# Editing a minibinder against a Haladaptatus DUF7522 protein

The target is a DUF7522 family protein from an unclassified Haladaptatus, and the sequence used here may be a single domain of it.

Target sequence: MTSGPMYKDNAKELVSFLEQRVGGSLRAVAFYSSDTIELLHLRDDLDRERIRRSVEPGLEILRQESQLEGIGALPFEDLNATVHLFGQGVLLHFPQGVDHGTVVTLDSGVARQLNGFVKECAAYLK

The binder is a 90-residue minibinder that starts as: NSASFAVRYTANGTNLAASGPNGDGGAGEYLPDADDLLNEIFDAFADRDEKKLEKLIKELEKKAKKDPKAKKAIEALKKFAEAVLELLRQ

The predicted pose of the binder on its target:
């Protein structure tokens, strides 16, 4: 029926891959569905509540982008990821269906050769 | 501040550069070296190399003039590189 439980399982597998691939450079992984946000991973030095508070408003913007509101209409299957660069970090957003998705945040040093890395991540989430 | 870029993958695994924050990028255009150009921007960000970005922006301007069919995709990459440059100058 829905793919929601499969999407979350895929995100959990991605967490395992990320921990092995980038180790301590992985900051957080969040999975969202409809009206819920779940932290699947949080680096030990980060405050869970502060991260949730900073992510929740930005997540609505990311979700709207994944539904192509106000942006040129792309077929949903053609958009696999959005990359966001900040002064000290990287945020990757992977839409999974209409109302689900995975958000990955990383230290800025991971940006080297990032395009290939994003492709590897996206492959886990299909 | 941030700089963002939508990454799109085709069925055959070839990448297309998509727009930055405003979403109007190179939809429907195919740019064969988009992966390399994106990585140049990402590498410059990782290395905090402003001069590399300045050089790349000029090269993208020339590239857009030489290739009208890919101009939208090239302009999207240029806008992204400009946003990254501004981010590094913070």
């Amino acid at each position: 029926m829905t793919s929601g439980p499969m999407y979350k399982d895929n995100a959990k597998e991605l967490v395992s891959f990320l921990e092995q691939r980038v180790g301590g450079s992985l900051r957080a992984v969040a999975f969202y569905s409809s009206d819920t946000i779940e932290l699947l991973h949080l680096r030990d030095d980060l405050d869970r509540e502060r991260i949730r508070r900073s992510v929740e408003p930005g997540l609505e913007i990311l979700r709207q982008e994944s539904q192509l509101e106000g942006i040129g209409a792309l077929p949903f299957e053609d958009l696999n990821a959005t990359v966001h660069l900040f002064g000290q970090g990287v945020l990757l957003h992977f839409p999974q269906g209409v109302d689900h998705g995975t958000v990955v945040t990383l230290d800025s040093g991971v940006a080297r050769q990032l395009n290939g890395f994003v492709k590897e991540c996206a492959a886990y989430l299909k | 501040n941030s700089a963002s870029f939508a990454v799109r993958y085709t069925a055959n695994g070839t990448n297309l550069a998509a727009s930055g924050p405003n979403g109007d990028g190179g939809a429907g255009e195919y740019l064969p070296d988009a992966d390399d150009l994106l990585n140049e921007i990402f590498d410059a960000f990782a290395d905090r190399d402003e001069k590399k970005l300045e050089k790349l922006i000029k090269e993208l301007e020339k590239k857009a003039k030489k290739d009208p069919k890919a101009k939208k995709a090239i302009e999207a990459l240029k806008k992204f590189a400009e946003a990254v440059l501004e981010l590094l100058r913070q």

The target's site has two neighboring parts: a strand from N80 to L85 that leads into a loop at F86 and G87, and a stretch of helix and loop from S108 to K119. Binder residues A3, F5 and V7 pair with the strand through backbone hydrogen bonds. The binder's first helix lays F42 and F45 against the hydrophobic surface around target L85, while its D35, N39, D43 and D47 make polar contacts between target R112 and K119. From the binder's third helix, F80 and L87 also reach target L85.

All structures and binding outcomes here are predictions about the interface, and none has been tested by experiment. Each mutant is made from and compared with the current lead, initially the starting design.

## N15R, A46L and L87W

With N15R, A46L and L87W, computed binding goes down sharply. In the first helix, A46 rests against target A111 and R112, whereas leucine meets S108 instead, and binder F45 loses touch with target S108 and A111. Tryptophan at binder position 87 gives up target L85, and position 15 has no lasting target contact. The larger side chains may disturb the packing around binder F45, but their effects cannot be separated.

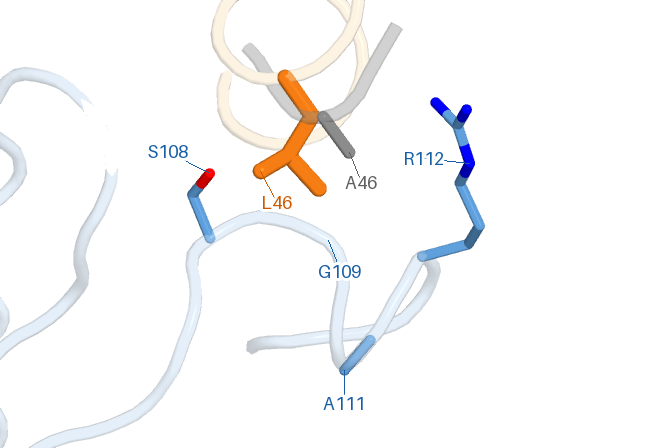
A46L, with the old side chain in gray, the new one in orange, and target S108, G109, A111 and R112 in blue. Only one of the repeated predictions is pictured each time, with dashes for its possible hydrogen bonds; some don't hold up in repeat predictions, and the text doesn't count them.

## Y9L and N39R

The Y9L and N39R mutant is predicted to bind worse. Y9, on the binder's first strand, lies against target N80, V118 and K119; of these, leucine keeps only K119, adding a backbone bond to L79. Binder N39 hydrogen bonds to the backbone of target L114 and N115, but arginine merely grazes N115, and the binder moves. Arginine may be too long for that close approach.

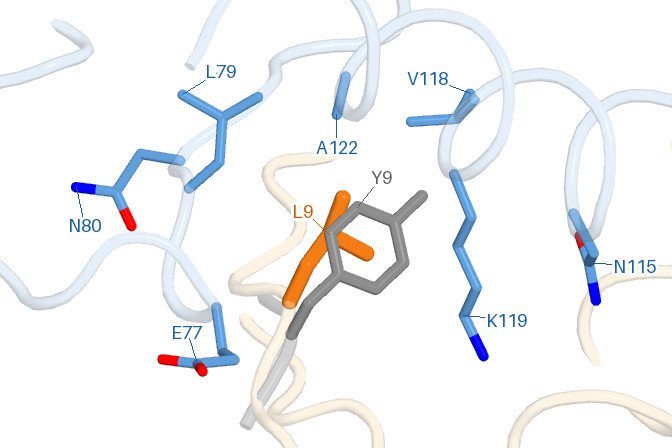
Y9L beside target L79, N80, V118 and K119.

## F5Y, R8L and L87D

Together, F5Y, R8L and L87D are expected to reduce affinity. The strand pairing rearranges, with target V83 bonding to binder V7 in place of position 5. Leucine at binder position 8 trades target L74 and D78 for L79 and T82. Aspartate at position 87 bonds to the backbone of target G87 but abandons L85 and F86, a loss of hydrophobic contact that may outweigh the new bond.

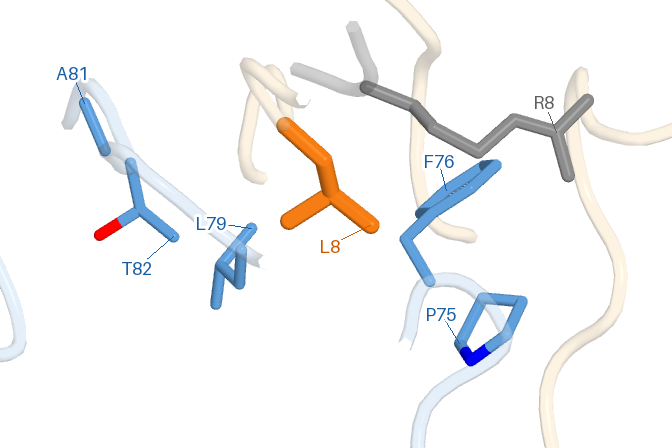
R8L near target P75, L79 and T82, with the old binder superposed on the new pose.

## A3V, F5H and D35E

A3V, F5H and D35E are predicted to be harmless overall, though they bring no gain and are not kept. The binder resettles, and its positions 3 and 5 lose their backbone bonds to target L85 and V83. Glutamate at position 35 loses aspartate's hydrogen bond to target N115 but preserves the salt bridge to K119, suggesting that either acid can serve.

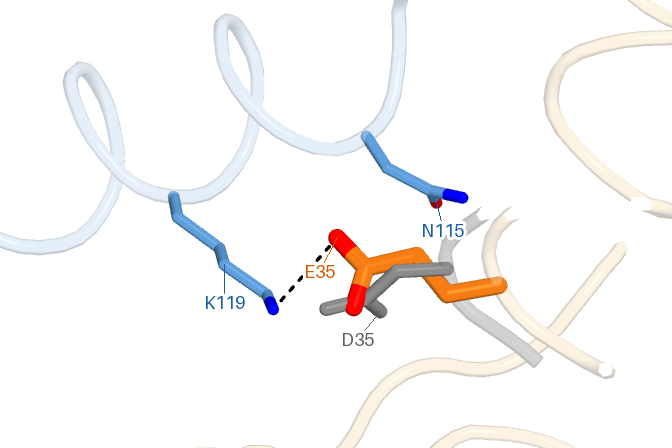
D35E with target N115 and K119.

## A6G, F42H and A46Q

Computed binding falls steeply with A6G, F42H and A46Q. Binder F42 spans target V83, L85, L114 and N115, while the smaller, more polar histidine reaches only L85 and L114. The glutamine bonds to the backbone of target G109 and A111, and the glycine pairs with target N80 and A81. The binder slides, and its N-terminal residues release target H84 to F86. Poorer hydrophobic coverage is one plausible cause.

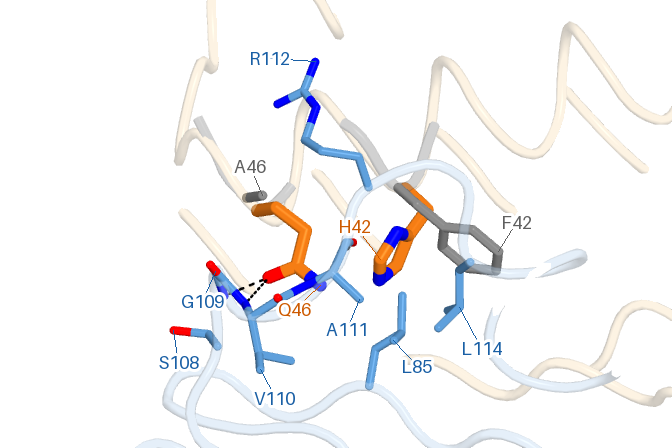
F42H and A46Q among target L85, G109, A111 and L114.

## Y9M, N22D and R48N

The combination of Y9M, N22D and R48N is predicted to be harmful. Like leucine before it, methionine keeps target K119 and bonds to the L79 backbone but leaves N80 and V118. In the binder's loops, position 48 loses its hydrogen bond to target G87, and position 22 stays off the interface. A flexible chain may be a poor substitute for tyrosine's broad ring.

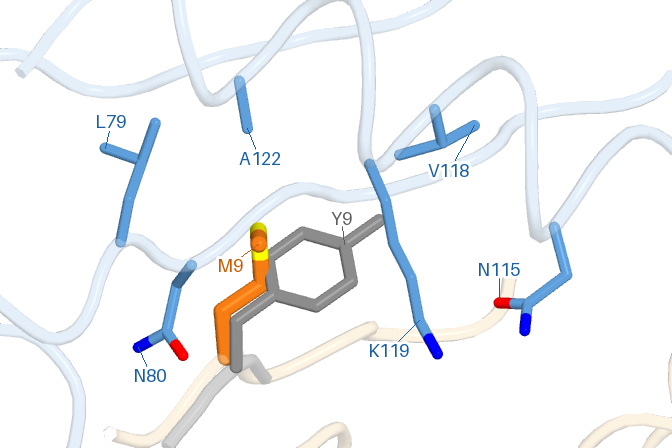
Y9M beside target L79, N80, V118 and K119.

## N39D, F45N and F80W

The mutant carrying N39D, F45N and F80W is predicted to bind worse. Aspartate retains the bonds to the backbone of target L114 and N115, and tryptophan still meets target L85. The clearest local loss is at binder position 45, where asparagine keeps target L85 but no longer covers F86, S108 or A111. The binder also moves, losing its N-terminal pairing. Removal of the ring at 45 is a likely contributor.

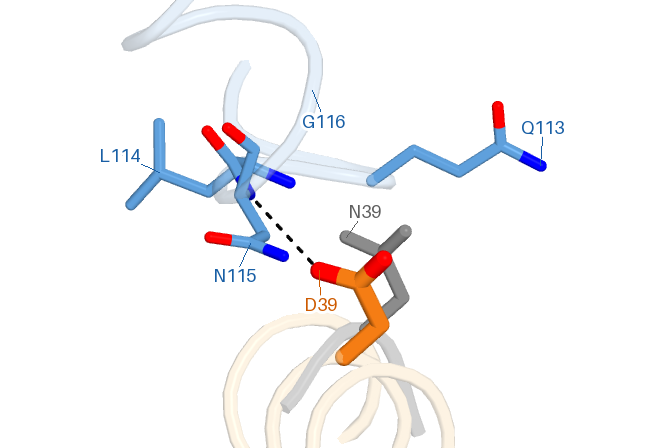
N39D next to target Q113, L114 and N115.

## S4I and Y9V

Computed binding goes down with S4I and Y9V. Isoleucine leans on target H84 just as serine does. Valine reaches target K119 and A122 and bonds to the L79 backbone, but misses N80 and V118. Leucine, methionine and valine now share this pattern, which suggests that binder Y9 matters, although each comes with other edits.

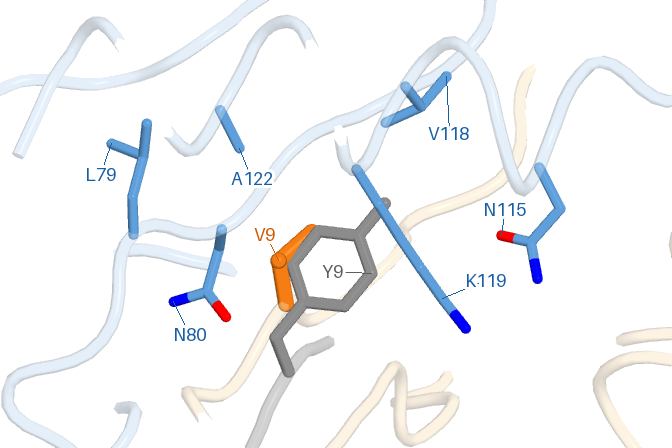
Y9V with target L79, V118, K119 and A122.

## A3L and V7I

A3L and V7I leave computed binding about level, and the current lead stays. Both new residues only brush the target strand, losing their backbone bonds to L85 and A81 as the binder repositions. Binder Y9 takes over the pairing with target A81 and gains contact with V83. Such compensation suggests that the strands can meet in more than one way.

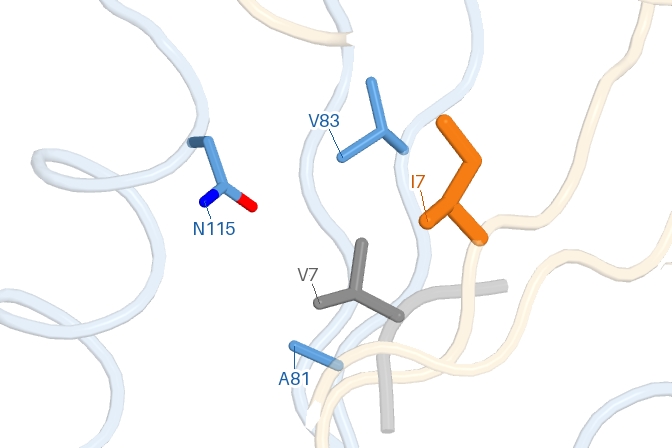
V7I near target A81, V83 and N115.

## F45E and A46W

F45E and A46W are expected to reduce affinity greatly. Glutamate loses the ring's contacts with target L85, F86 and A111 and only skims S108 and G109, while tryptophan lies across target G109, V110 and R112. The binder is displaced, and its N-terminal contacts break again. A charge is costly to bury, so glutamate probably suits this largely nonpolar patch poorly.

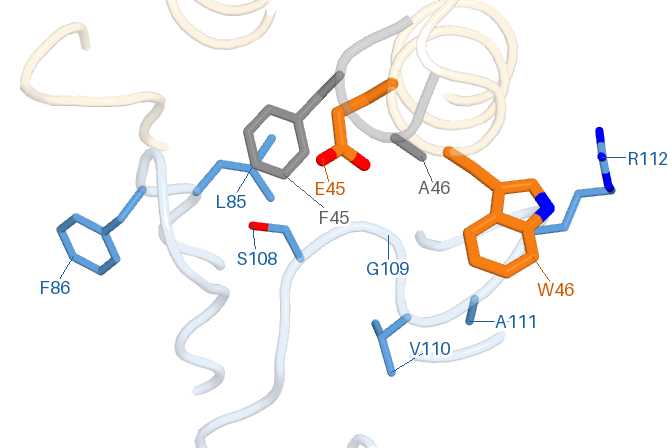
F45E and A46W with target L85, F86 and S108 to R112.

## D47N and L87Y

The D47N and L87Y mutant is predicted to bind far worse. In the current lead, binder D47 forms a salt bridge with target R112, and binder L87 sits against target L85 to G87. The edits remove that charge and enlarge that side chain, but the mutant cannot be placed reliably on the target, so there are no new contacts to explain the result.

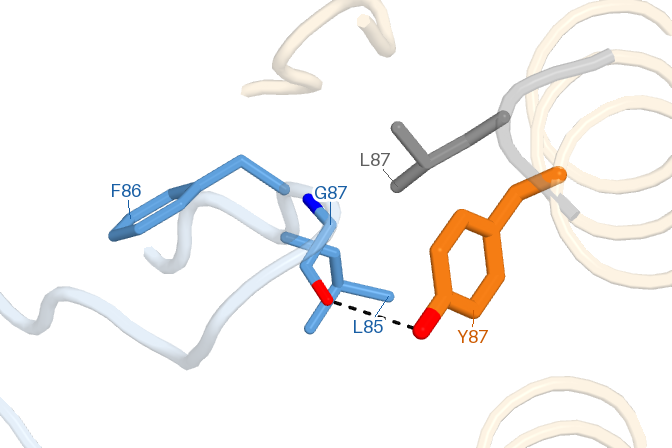
L87Y with target L85, F86 and G87.

## F42Y and F45Y

With F42Y and F45Y, computed binding goes up, and this mutant becomes the current lead. Binder Y42 keeps phenylalanine's contacts with target V83, L85, L114 and N115. Binder Y45 still covers target L85, S108 and A111, adds V90, and hydrogen bonds to the backbone of F86 and G89. Tyrosine thus preserves the ring while offering a hydroxyl to the target loop. The contacts point to position 45, though neither edit is tested alone.

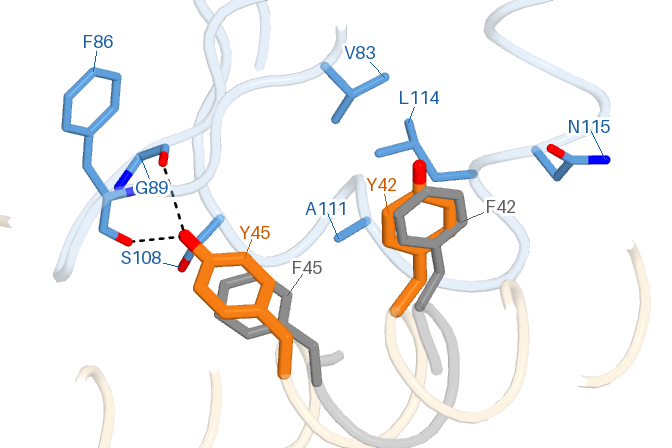
F42Y and F45Y among target V83, F86, G89, S108, A111 and L114.

## R8F, D43Q and A46V

Adding R8F, D43Q and A46V is predicted to be very harmful. Binder D43 hydrogen bonds to both the backbone and side chain of target Q113, whereas glutamine bonds to the R112 backbone instead. Valine exchanges target A111 and R112 for G109, and phenylalanine has only a glancing contact with target L79 and its neighbors. As the binder moves, its D35 loses the salt bridge to target K119 and its N39 the bond to target N115, suggesting that these polar contacts depend on one another.

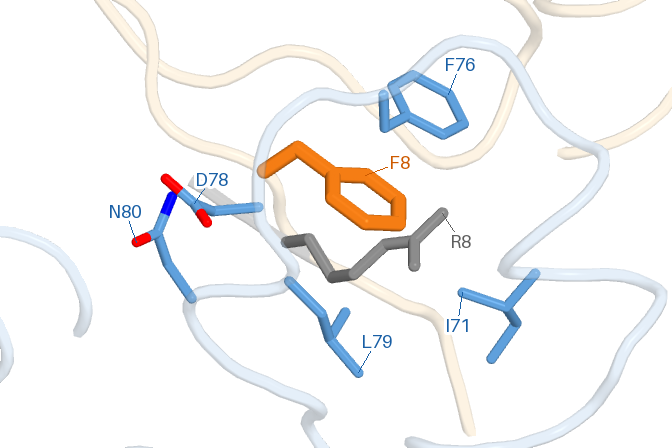
R8F near target D78, L79 and N80, with the old binder superposed on the new pose.

## S19D and Y45M

S19D and Y45M are expected to reduce affinity. Binder position 19 lies in a loop with no stable target contact in either form. Methionine at 45 loses the hydrogen bonds to target F86 and G89 and rests only lightly on L85, F86 and A111. This supports the inference that tyrosine's ring and hydroxyl fit the patch particularly well.

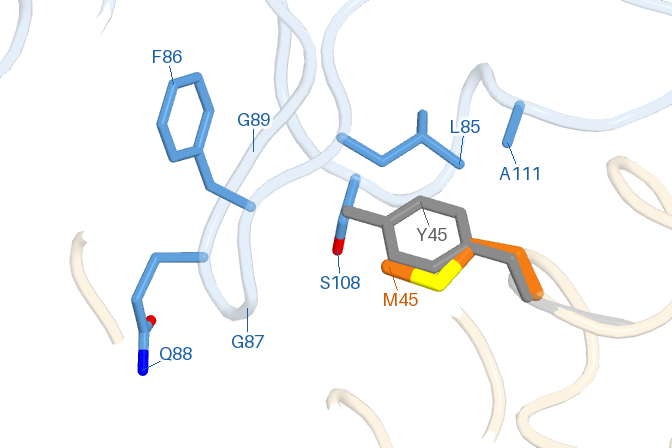
Y45M with target L85, F86, G89, S108 and A111.

## A46R and R48S

Computed binding is essentially unchanged by A46R and R48S, which are not carried forward. Arginine at 46 keeps target A111 and R112 and bonds to the G109 backbone, although it brings its positive charge close to that of R112. Serine at 48 loses the bond to target G87. Gains and losses may cancel, and size alone evidently does not rule out a residue at position 46.

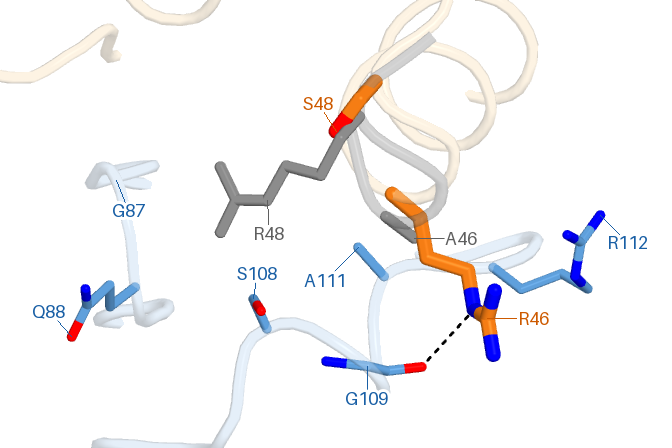
A46R and R48S near target G87, G109, A111 and R112.

## D43E and R48D

The D43E and R48D mutant is predicted to bind much worse. Glutamate keeps aspartate's charge yet loses the bonds to target Q113 and scarcely reaches R112. Aspartate at 48 loses the bond to target G87, and in the altered pose binder N39 lets go of target Q113 and L114. Since the previous mutant tolerates losing the G87 bond, the extra length at 43 is a reasonable suspect, though the charge reversal at 48 may also matter.

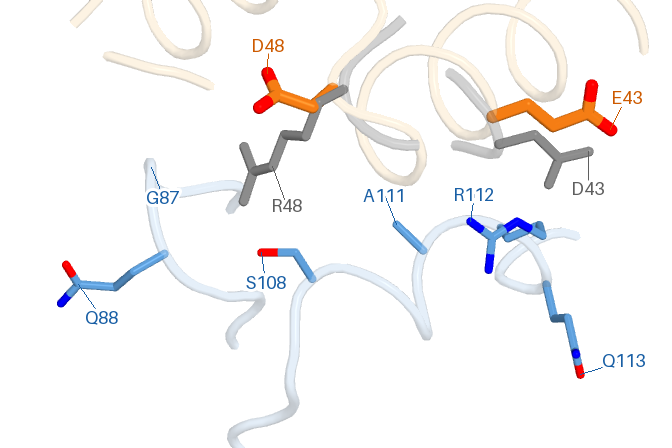
D43E and R48D with target G87, R112 and Q113.

## N1Q, N15Y and A18P

N1Q, N15Y and A18P are expected to enhance affinity, and all are kept. Binder Q1 gains a backbone-to-backbone hydrogen bond with target G87, while Y15 and P18, in the binder's second strand, make no lasting target contact. Elsewhere, binder T10 meets target L79, and the contacts around target N115 rearrange. The bond from Q1 does not use its side chain, so the contacts explain the gain only partly; a change in the binder's own shape may contribute.

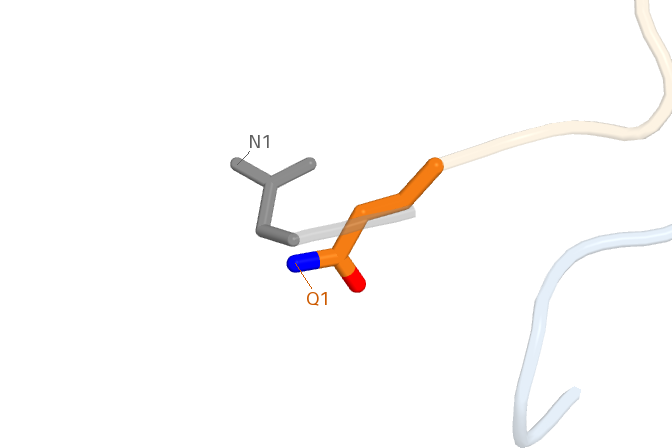
N1Q, with the old binder superposed on the new pose and no target residue near enough to draw.

## The final design

The best design overall carries N1Q, N15Y, A18P, F42Y and F45Y. It is predicted to bind far better than the starting design, with a confidently modelled interface.

Final sequence: QSASFAVRYTANGTYLAPSGPNGDGGAGEYLPDADDLLNEIYDAYADRDEKKLEKLIKELEKKAKKDPKAKKAIEALKKFAEAVLELLRQ

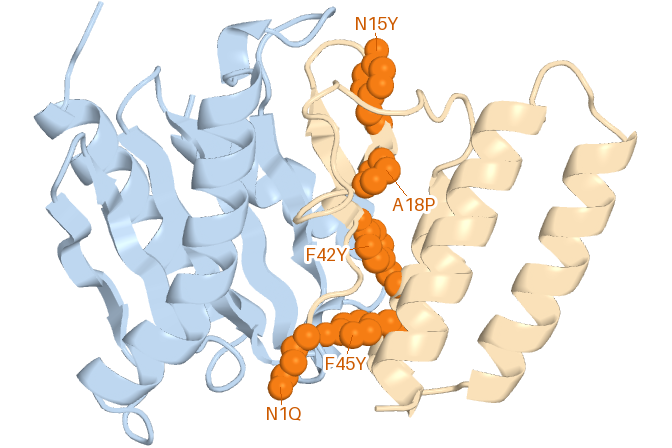
The final complex, with the target in pale blue, the binder in pale orange, and side chains that differ from the start as orange spheres.

## What this target wants from a binder

The predictions favor a strand that pairs with the target's N80 to L85 segment, beside a helix that covers target V83, L85 and L114 with aromatic rings. Tyrosines at binder positions 42 and 45 do best among the residues tried, with Y45 also bonding to the target's loop backbone. Binder F80 and L87 complete the cover around target L85, and binder Y9 reaches across to target V118.

Along the polar edge, the favored binder residues are N39 and D43, whose short side chains bond to target Q113 to N115, with acids at 35 and 47 facing target K119 and R112. Alanine suits binder position 46, and arginine, the only replacement tried that still rests against both target A111 and R112, is tolerated.

Because edits always come in groups, the cautions are inferences. The predictions disfavor non-aromatic residues at binder positions 9 and 45, histidine at 42, longer side chains at 39 and 43, and aromatic or acidic replacements for L87. They leave more freedom at positions 3 and 7, provided the strands can still pair.